The target is a bacterial chemoreceptor zinc-binding domain-containing protein.

Target sequence: MIAETLFGIGKDLFGIFSKLDERRLQRTVRVAEYFSNLAQIIEDTSAYLKQGDYPHGECENLRFHATKMKGTIGDLIGEGEAEAYANRVMDVWEIEQMHAELIGVSPQEREDKLKILDEAAGYFRGVAAHLRVMS

Starting binder: MSKKEKKKKVEELDEEFLEVMDAFEDLYEAFKKNGTSEDIKELSEEFRKSLKNFEKKVEKLKS

Backbone model:
């Protein structure tokens, strides 16, 4: 599930923050921007799904951002871990499944089922904000 | 801001973000277990509150 993936990435990044807190990470705006952009794509995905629409561009953007994850944070969380997360984000089959499941339900039921996705995006914006303050 | 003052405020941010992480984990676990709509709503509200508190402290460090 993409929400679980976002949570896992956020936990891994926070673990690095705690470890290096006294030295202050010289993390670049680039890393924070990467995750802010990813959070935005997730929010847009959720917005389309709430309307009963398929998020065509957002799925393509997810795949593209997934290809950049290893190069963006691989040295921070481990190359293998970054690749594993990238593969989960790149698998847009979950989005197709969610869309199909949500077509036949009420707008309120869509809102309820998509809430975790919205909150995961907000969580990841929090990670990005933390990174920016530390740089 | 002095180096000592900024370090203290960053430590407070770490503590605040731990609360955000805990709140999100509780929400996610309730969602996984098909918790009631009321349970999900309450946990979502707690998550958003903790995130807002965190964001306020971030803004104070930027000024």
């Amino acid at each position: 599930m993409i929400a679980e993936t976002l949570f896992g990435i956020g936990k891994d990044l926070f673990g690095i923050f705690s470890k290096l807190d006294e030295r202050r990470l010289q993390r670049t705006v680039r890393v924070a921007e990467y995750f802010s952009n990813l959070a935005q794509i997730i929010e847009d995905t959720s917005a389309y799904l709430k309307q009963g629409d398929y998020p065509h561009g957002e799925c393509e953007n997810l795949r593209f951002h997934a290809t950049k994850m290893k190069g963006t944070i691989g040295d921070l969380i481990g190359e293998g871990e970054a690749e594993a997360y990238a593969n989960r984000v790149m698998d847009v089959w979950e989005i197709e499944q969610m869309h199909a499941e949500l077509i036949g339900v009420s707008p309120q039921e869509r809102e309820d089922k998509l809430k975790i996705l919205d909150e995961a995006a907000g969580y990841f914006r929090g990670v990005a904000a933390h990174l920016r303050v530390m740089s | 801001m002095s180096k000592k003052e900024k370090k203290k405020k960053v430590e407070e941010l770490d503590e605040e973000f731990l609360e955000v992480m805990d709140a999100f984990e509780d929400l996610y676990e309730a969602f996984k277990k098909n918790g009631t709509s009321e349970d999900i709503k309450e946990l979502s509200e707690e998550f958003r509150k903790s995130l807002k508190n965190f964001e306020k402290k971030v803004e104070k460090l930027k000024s």

Every structure and effect described here was computed and judged at the predicted interface, and none was measured.

## Design 1: position 21

We begin with alanine in place of the binder's Met21, which sent computed binding far down. Methionine had lain against the target's Lys11, Phe14 and Tyr123, whereas alanine only grazed Tyr123. The binder's Glu25 gained a salt bridge to target Lys11, but that apparently could not repay the loss of a long, nonpolar side chain. The starting binder remained the best design so far.

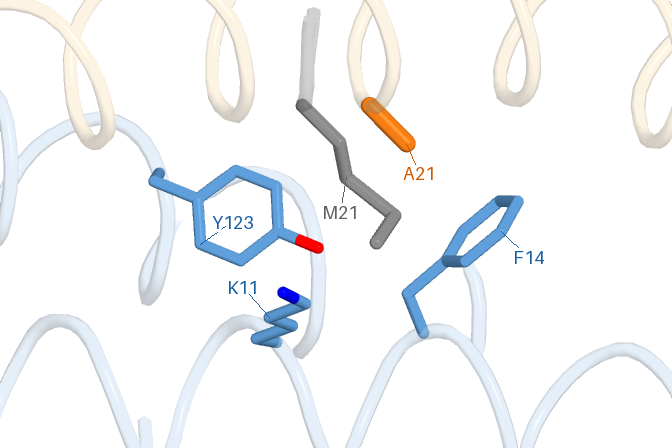
Alanine in place of Met21 near target Lys11, Phe14 and Tyr123, with the old side chain gray, the new one orange and the target's residues blue. In every panel, a dashed line is a polar contact in that particular model; the discussion ignores those that don't recur across predictions.

## Design 2: position 27

Tyrosine in place of the binder's Leu27 was favored by the calculation. Like leucine, it rested on the target's Ile116 and Glu119, but it also made a hydrogen bond to the Ile116 backbone. A ring tipped with a hydroxyl can cover a surface and reach a polar partner at once, which probably explains the gain. Nearby, binder Tyr28 picked up target Met1 and Ala3, while binder Phe24 let go of Ile116. This became the best design so far.

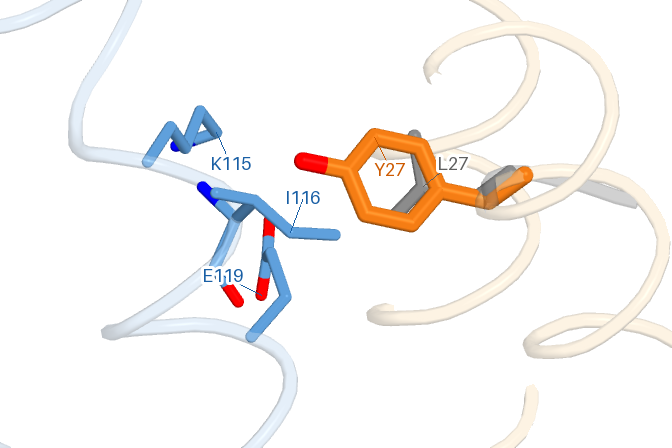
Tyrosine in place of Leu27, with target Lys115, Ile116 and Glu119.

## Design 3: position 21

Alanine in place of Met21, now in the binder carrying Tyr27, was far inferior by the score. It touched the target's Tyr123 but lost Lys11 and Phe14. The salt bridge from binder Glu25 reappeared, while Tyr27 lost its hydrogen bond. In both settings, then, a methyl group seemed too small for this space, and methionine stayed.

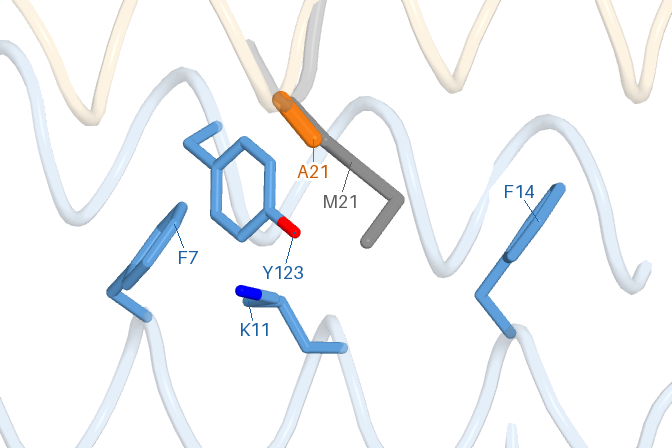
Alanine in place of Met21, with target Phe7, Lys11, Phe14 and Tyr123.

## Design 4: position 54

With tyrosine in place of Phe54, on the binder's second helix, computed binding went up. Phenylalanine had sat against the target's Gly126 and His130. Tyrosine gave up Gly126 but stayed on His130, forming hydrogen bonds to both its side chain and its backbone. Notice the parallel with position 27: a hydroxyl likely helped by adding polar bonds to an existing contact. Binder Val10 also reached target Val133, although contacts with target Met1 were lost. Tyr54 joined Tyr27 in the best design so far.

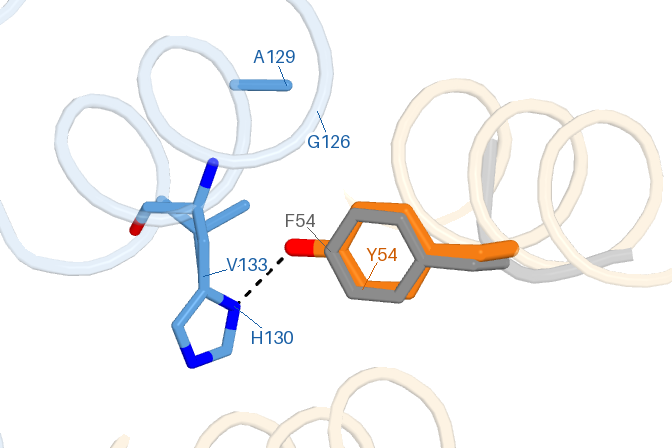
Tyrosine in place of Phe54, with target Gly126, Ala129, His130 and Val133.

## Design 5: positions 18, 25 and 47

Next came tyrosine in place of the binder's Leu18, isoleucine in place of Glu25 and tryptophan in place of Phe47. The combination was strongly disfavored by the calculation, which could not place the binder reliably. On the target, Leu18 had touched Phe14, Glu25 had touched Phe7, and Phe47 had met Glu119 and Tyr123. The larger rings may have crowded the interface, but we cannot single out any substitution. None was kept.

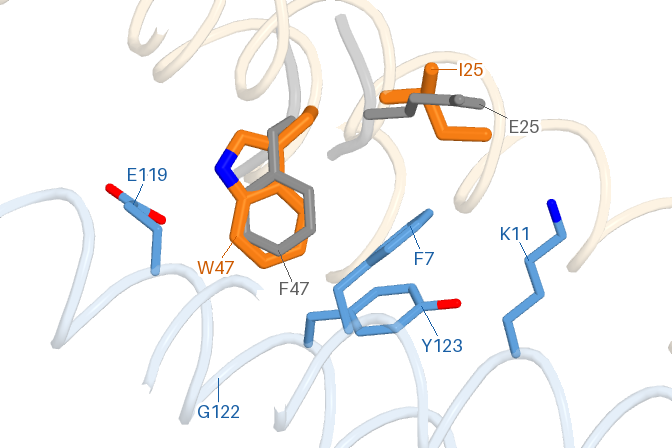
Tryptophan in place of Phe47 and isoleucine in place of Glu25, with target Phe7, Lys11, Glu119 and Tyr123.

## Design 6: positions 14, 24 and 31

Asparagine in place of the binder's Asp14, leucine in place of Phe24 and glutamine in place of Phe31 together drove computed binding sharply down. No dependable arrangement of the complex emerged. Asp14 had hydrogen-bonded to the target's His130, Phe24 had nestled among Phe7, Glu119, Ala120 and Tyr123, and Phe31 had covered Ile116. Removing both rings plausibly cost too much nonpolar surface, though the asparagine may have contributed. The set was dropped.

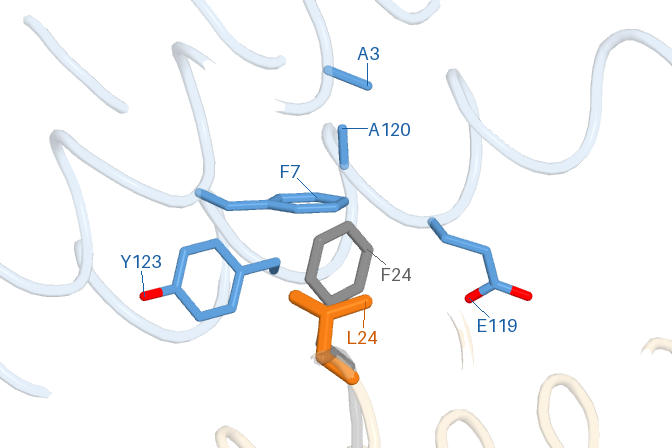
Leucine in place of Phe24, with target Phe7, Glu119, Ala120 and Tyr123.

## Design 7: positions 6, 24 and 25

A binder with aspartate in place of Lys6, histidine in place of Phe24 and aspartate in place of Glu25 was greatly inferior by the score. Its position on the target was uncertain. Lys6 had offered a hydrogen bond to the backbone of target Ser135, and the other two residues had leaned on target Phe7. More polar or shorter side chains might cover that ring poorly, but the effects could not be separated. The best design so far stood.

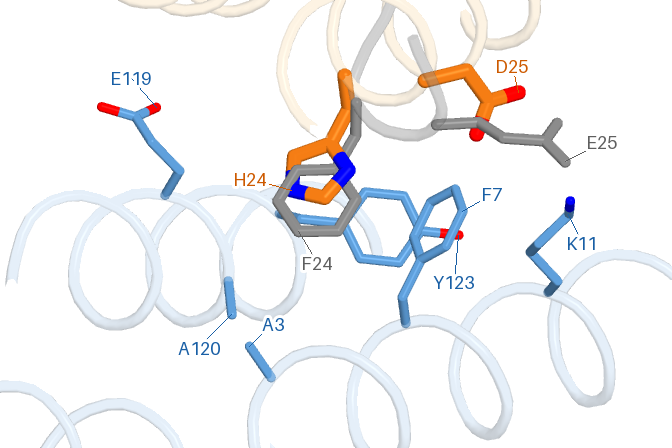
Histidine in place of Phe24 and aspartate in place of Glu25, with target Phe7, Lys11, Glu119 and Tyr123.

## Design 8: position 14

Threonine in place of the binder's Asp14 left computed binding about level. Both residues touched the target's Phe14 and hydrogen-bonded to His130. That suggests a neutral hydroxyl could serve here as well as a negative charge. With no clear advantage for threonine, aspartate stayed.

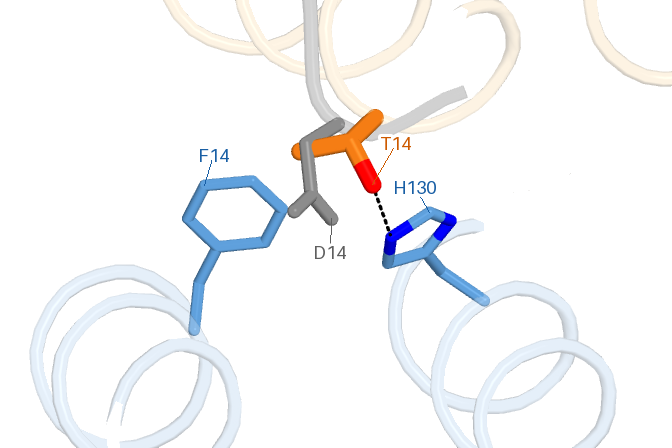
Threonine in place of Asp14, with target Phe14 and His130.

## Design 9: positions 25, 31 and 51

The calculation heavily disfavored leucine in place of the binder's Glu25, tryptophan in place of Phe31 and threonine in place of Leu51, taken together. The original residues had met the target's Phe7, Ile116 and Gly122, respectively. The variant had no trustworthy docked structure, so there were no new contacts to explain the drop. It was set aside.

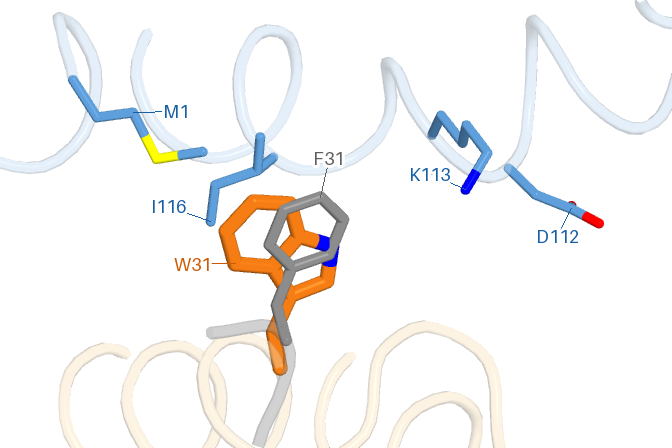
Tryptophan in place of Phe31, with target Met1, Asp112, Lys113 and Ile116.

## Design 10: positions 17, 44 and 48

Now consider valine in place of the binder's Phe17, histidine in place of Ser44 and tryptophan in place of Arg48. Computed binding went down steeply, and the placement became unreliable. Phe17 had spanned the target's Phe14, Gly126, Val127 and His130. Ser44 had hydrogen-bonded to target Glu119, and Arg48 had formed a salt bridge with it, despite lying near the like charge of Lys115. Losing either the broad ring or these polar partners could have mattered. All three original residues were retained.

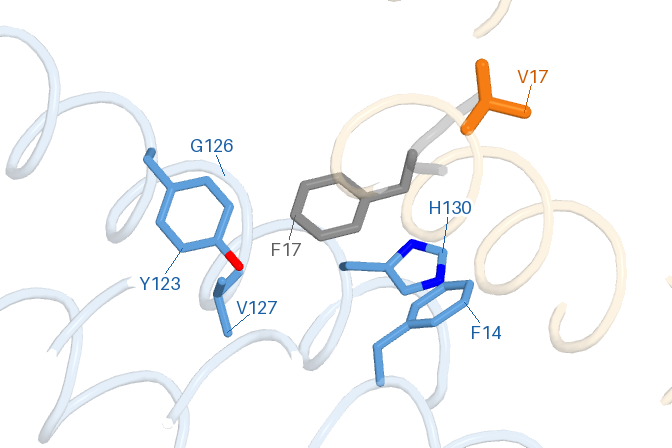
Valine in place of Phe17, laid onto the earlier design's pose, with target Phe14, Gly126, Val127 and His130.

## Design 11: position 24

Threonine in place of the binder's Phe24, on its own, was far inferior by the score. The prediction no longer settled on a convincing complex. Threonine is small and partly polar, and presumably could not fill the space among the target's Phe7, Glu119, Ala120 and Tyr123. Here we can trace the loss to one position, and its phenylalanine stayed.

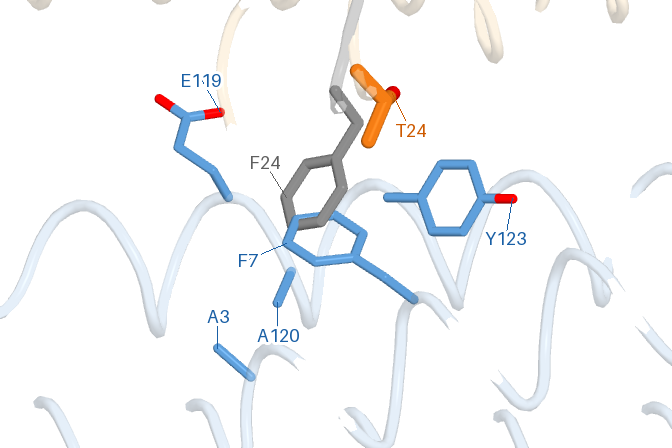
Threonine in place of Phe24, with target Phe7, Glu119, Ala120 and Tyr123.

## Design 12: positions 27, 47 and 54

With phenylalanine in place of the binder's Tyr27, alanine in place of Phe47 and leucine in place of Tyr54, computed binding fell a long way. The binder's location was again in doubt. These substitutions removed the hydroxyls directed at target Ile116 and His130, along with a ring lying against Glu119 and Tyr123. Any of those losses might have hurt, and the design went no further.

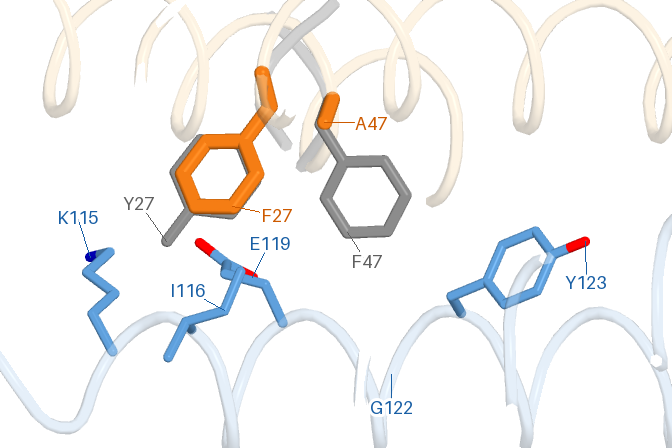
Phenylalanine in place of Tyr27 and alanine in place of Phe47, laid onto the earlier design's pose, with target Ile116, Glu119 and Tyr123.

## Design 13: position 51

Serine in place of the binder's Leu51 was strongly disfavored by the calculation. Leucine had reached the target's Gly122, while serine made no lasting contact. Glycine has no side chain, so it leaves a shallow hollow on a helix that a partner can fill. Serine was probably too short and polar for that job, and leucine was kept.

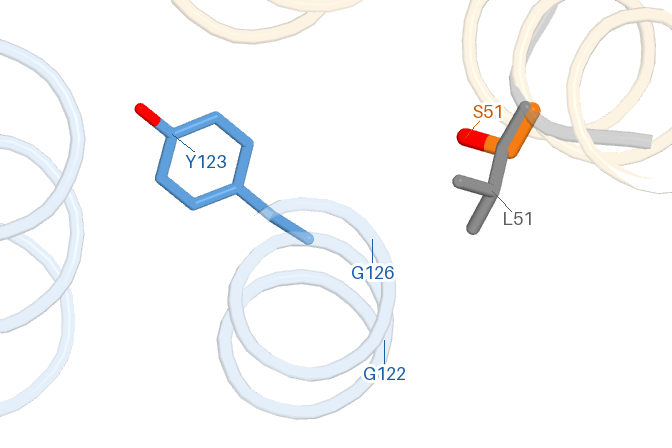
Serine in place of Leu51, with target Gly122, Tyr123 and Gly126.

## Design 14: positions 10, 28 and 55

Isoleucine in place of the binder's Val10, leucine in place of Tyr28 and phenylalanine in place of Glu55 gave a design superior by the score. Position 10 shifted from the target's Val133 to Met134. Leu28 gave up tyrosine's hydrogen bond to target Glu4, but still touched Ala3 and Glu4 and added Met1 and Phe7. Glu55 had lacked a consistent partner, whereas Phe55 lay across target Gly126 and Ala129, small residues that leave room for a ring.

Binder Phe31 and Lys32 also gained contacts at the start of the target chain, although Met21 lost target Tyr123. Wider nonpolar coverage is a reasonable explanation, but the credit belongs to the group. All three substitutions entered the best design so far.

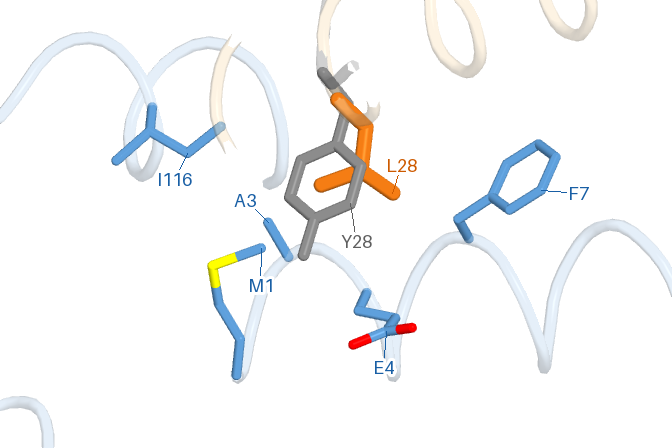
Leucine in place of Tyr28, with target Met1, Ala3, Glu4 and Phe7.

## Design 15: position 27

Arginine in place of the binder's Tyr27 brought computed binding far down, leaving no credible pose. You might expect a positive charge to suit the target's Glu119, but target Lys115 is also close. Both leucine and tyrosine had lain against target Ile116, and a flexible, charged side chain may have been a poor cover for that nonpolar residue. Tyrosine remained.

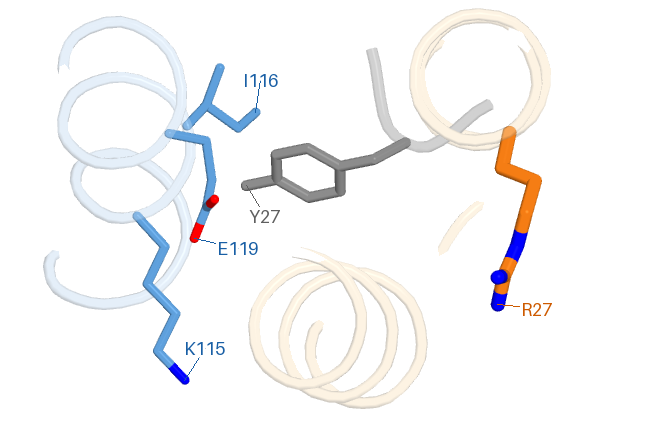
Arginine in place of Tyr27, with target Lys115, Ile116 and Glu119.

## Design 16: position 6

The calculation was essentially indifferent to arginine in place of the binder's Lys6. In the best design so far, lysine had no persistent contact, while arginine made a hydrogen bond to the backbone of target Val133. Such a bond at the edge of an interface competes with water, which may be why it added so little. The substitution was not adopted.

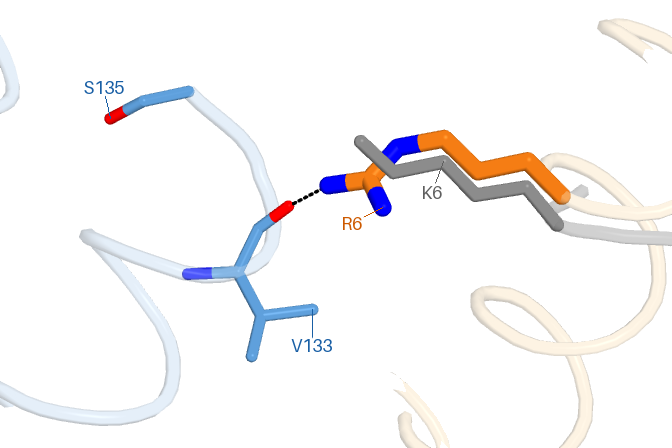
Arginine in place of Lys6, with target Val133 and Ser135.

## Design 17: position 21

Phenylalanine in place of the binder's Met21 was inferior by the score. The ring kept the target's Lys11 but exchanged Phe14 for Phe7. Set beside the alanine results, this suggests that the site needed both reach and a suitable shape. Methionine can bend where a rigid ring cannot, and it was retained.

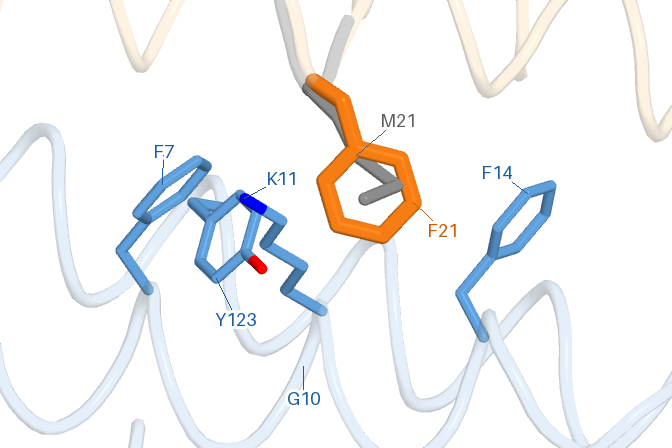
Phenylalanine in place of Met21, with target Phe7, Lys11, Phe14 and Tyr123.

## Design 18: position 24

With histidine in place of the binder's Phe24 as the only substitution, computed binding went down. Histidine still met the target's Phe7, Glu119 and Tyr123, but missed Ala120, and binder Leu28 and Lys32 lost some contacts too. A smaller, more polar ring seemed to fill this site only in part, where threonine in an earlier binder had not even sustained the pose. Phenylalanine stayed.

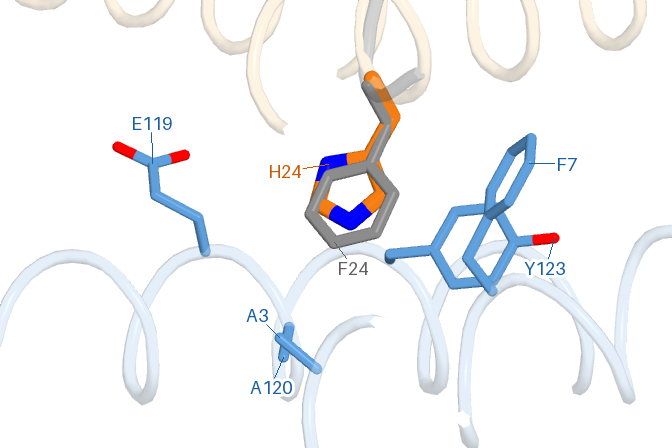
Histidine in place of Phe24, with target Phe7, Glu119, Ala120 and Tyr123.

## Design 19: position 14

Threonine in place of the binder's Asp14, in this newer setting, was about equal by the score. It preserved the hydrogen bond to the target's His130 and added contact with Phe14. Elsewhere, binder Ile10 gained target Val133 while binder Leu28 lost target Met1. The shared hydrogen bond may explain the similar results, and aspartate was left in place.

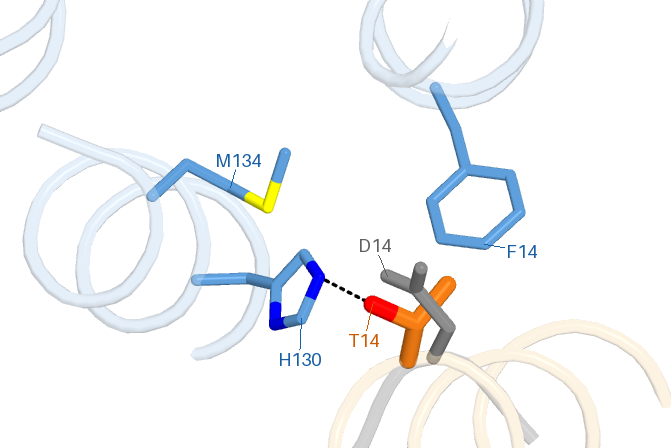
Threonine in place of Asp14, with target Phe14, His130 and Met134.

## What this target wants

The best design overall was design 14, carrying Ile10, Tyr27, Leu28, Tyr54 and Phe55. It was far superior to the start in computed binding, and its interface was predicted with confidence.

Final binder: MSKKEKKKKIEELDEEFLEVMDAFEDYLEAFKKNGTSEDIKELSEEFRKSLKNYFKKVEKLKS

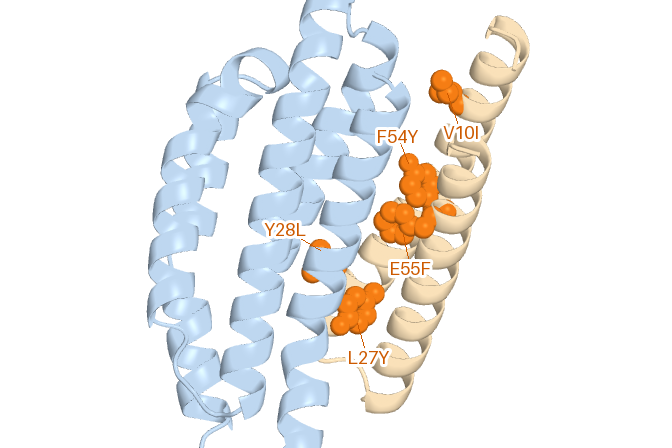
The final complex, with the target pale blue, the binder pale orange and the side chains that differ from the start as orange spheres.

The predictions favored a largely nonpolar binder face with well-fitted side chains. Single substitutions supported phenylalanine at 24 among target Phe7, Ala120 and Tyr123, flexible methionine at 21 against Lys11 and Phe14, and leucine at 51 over Gly122. They also supported tyrosines at 27 and 54, hydrogen-bonding to target Ile116 and His130. At position 14, aspartate and threonine served about equally as partners for His130.

Nonpolar Ile10, Leu28 and Phe55 were favored as a set. The binder's rings at 17, 31 and 47, and its Ser44 and Arg48 facing target Glu119, also carried the modelled interface, although none was tested alone.

The calculations argued against small side chains at binder positions 21, 24 and 51, a rigid ring at 21, a polar ring at 24 and arginine at 27. What they favored was keeping the nonpolar core filled and adding hydrogen bonds from side chains that also lay closely against the target.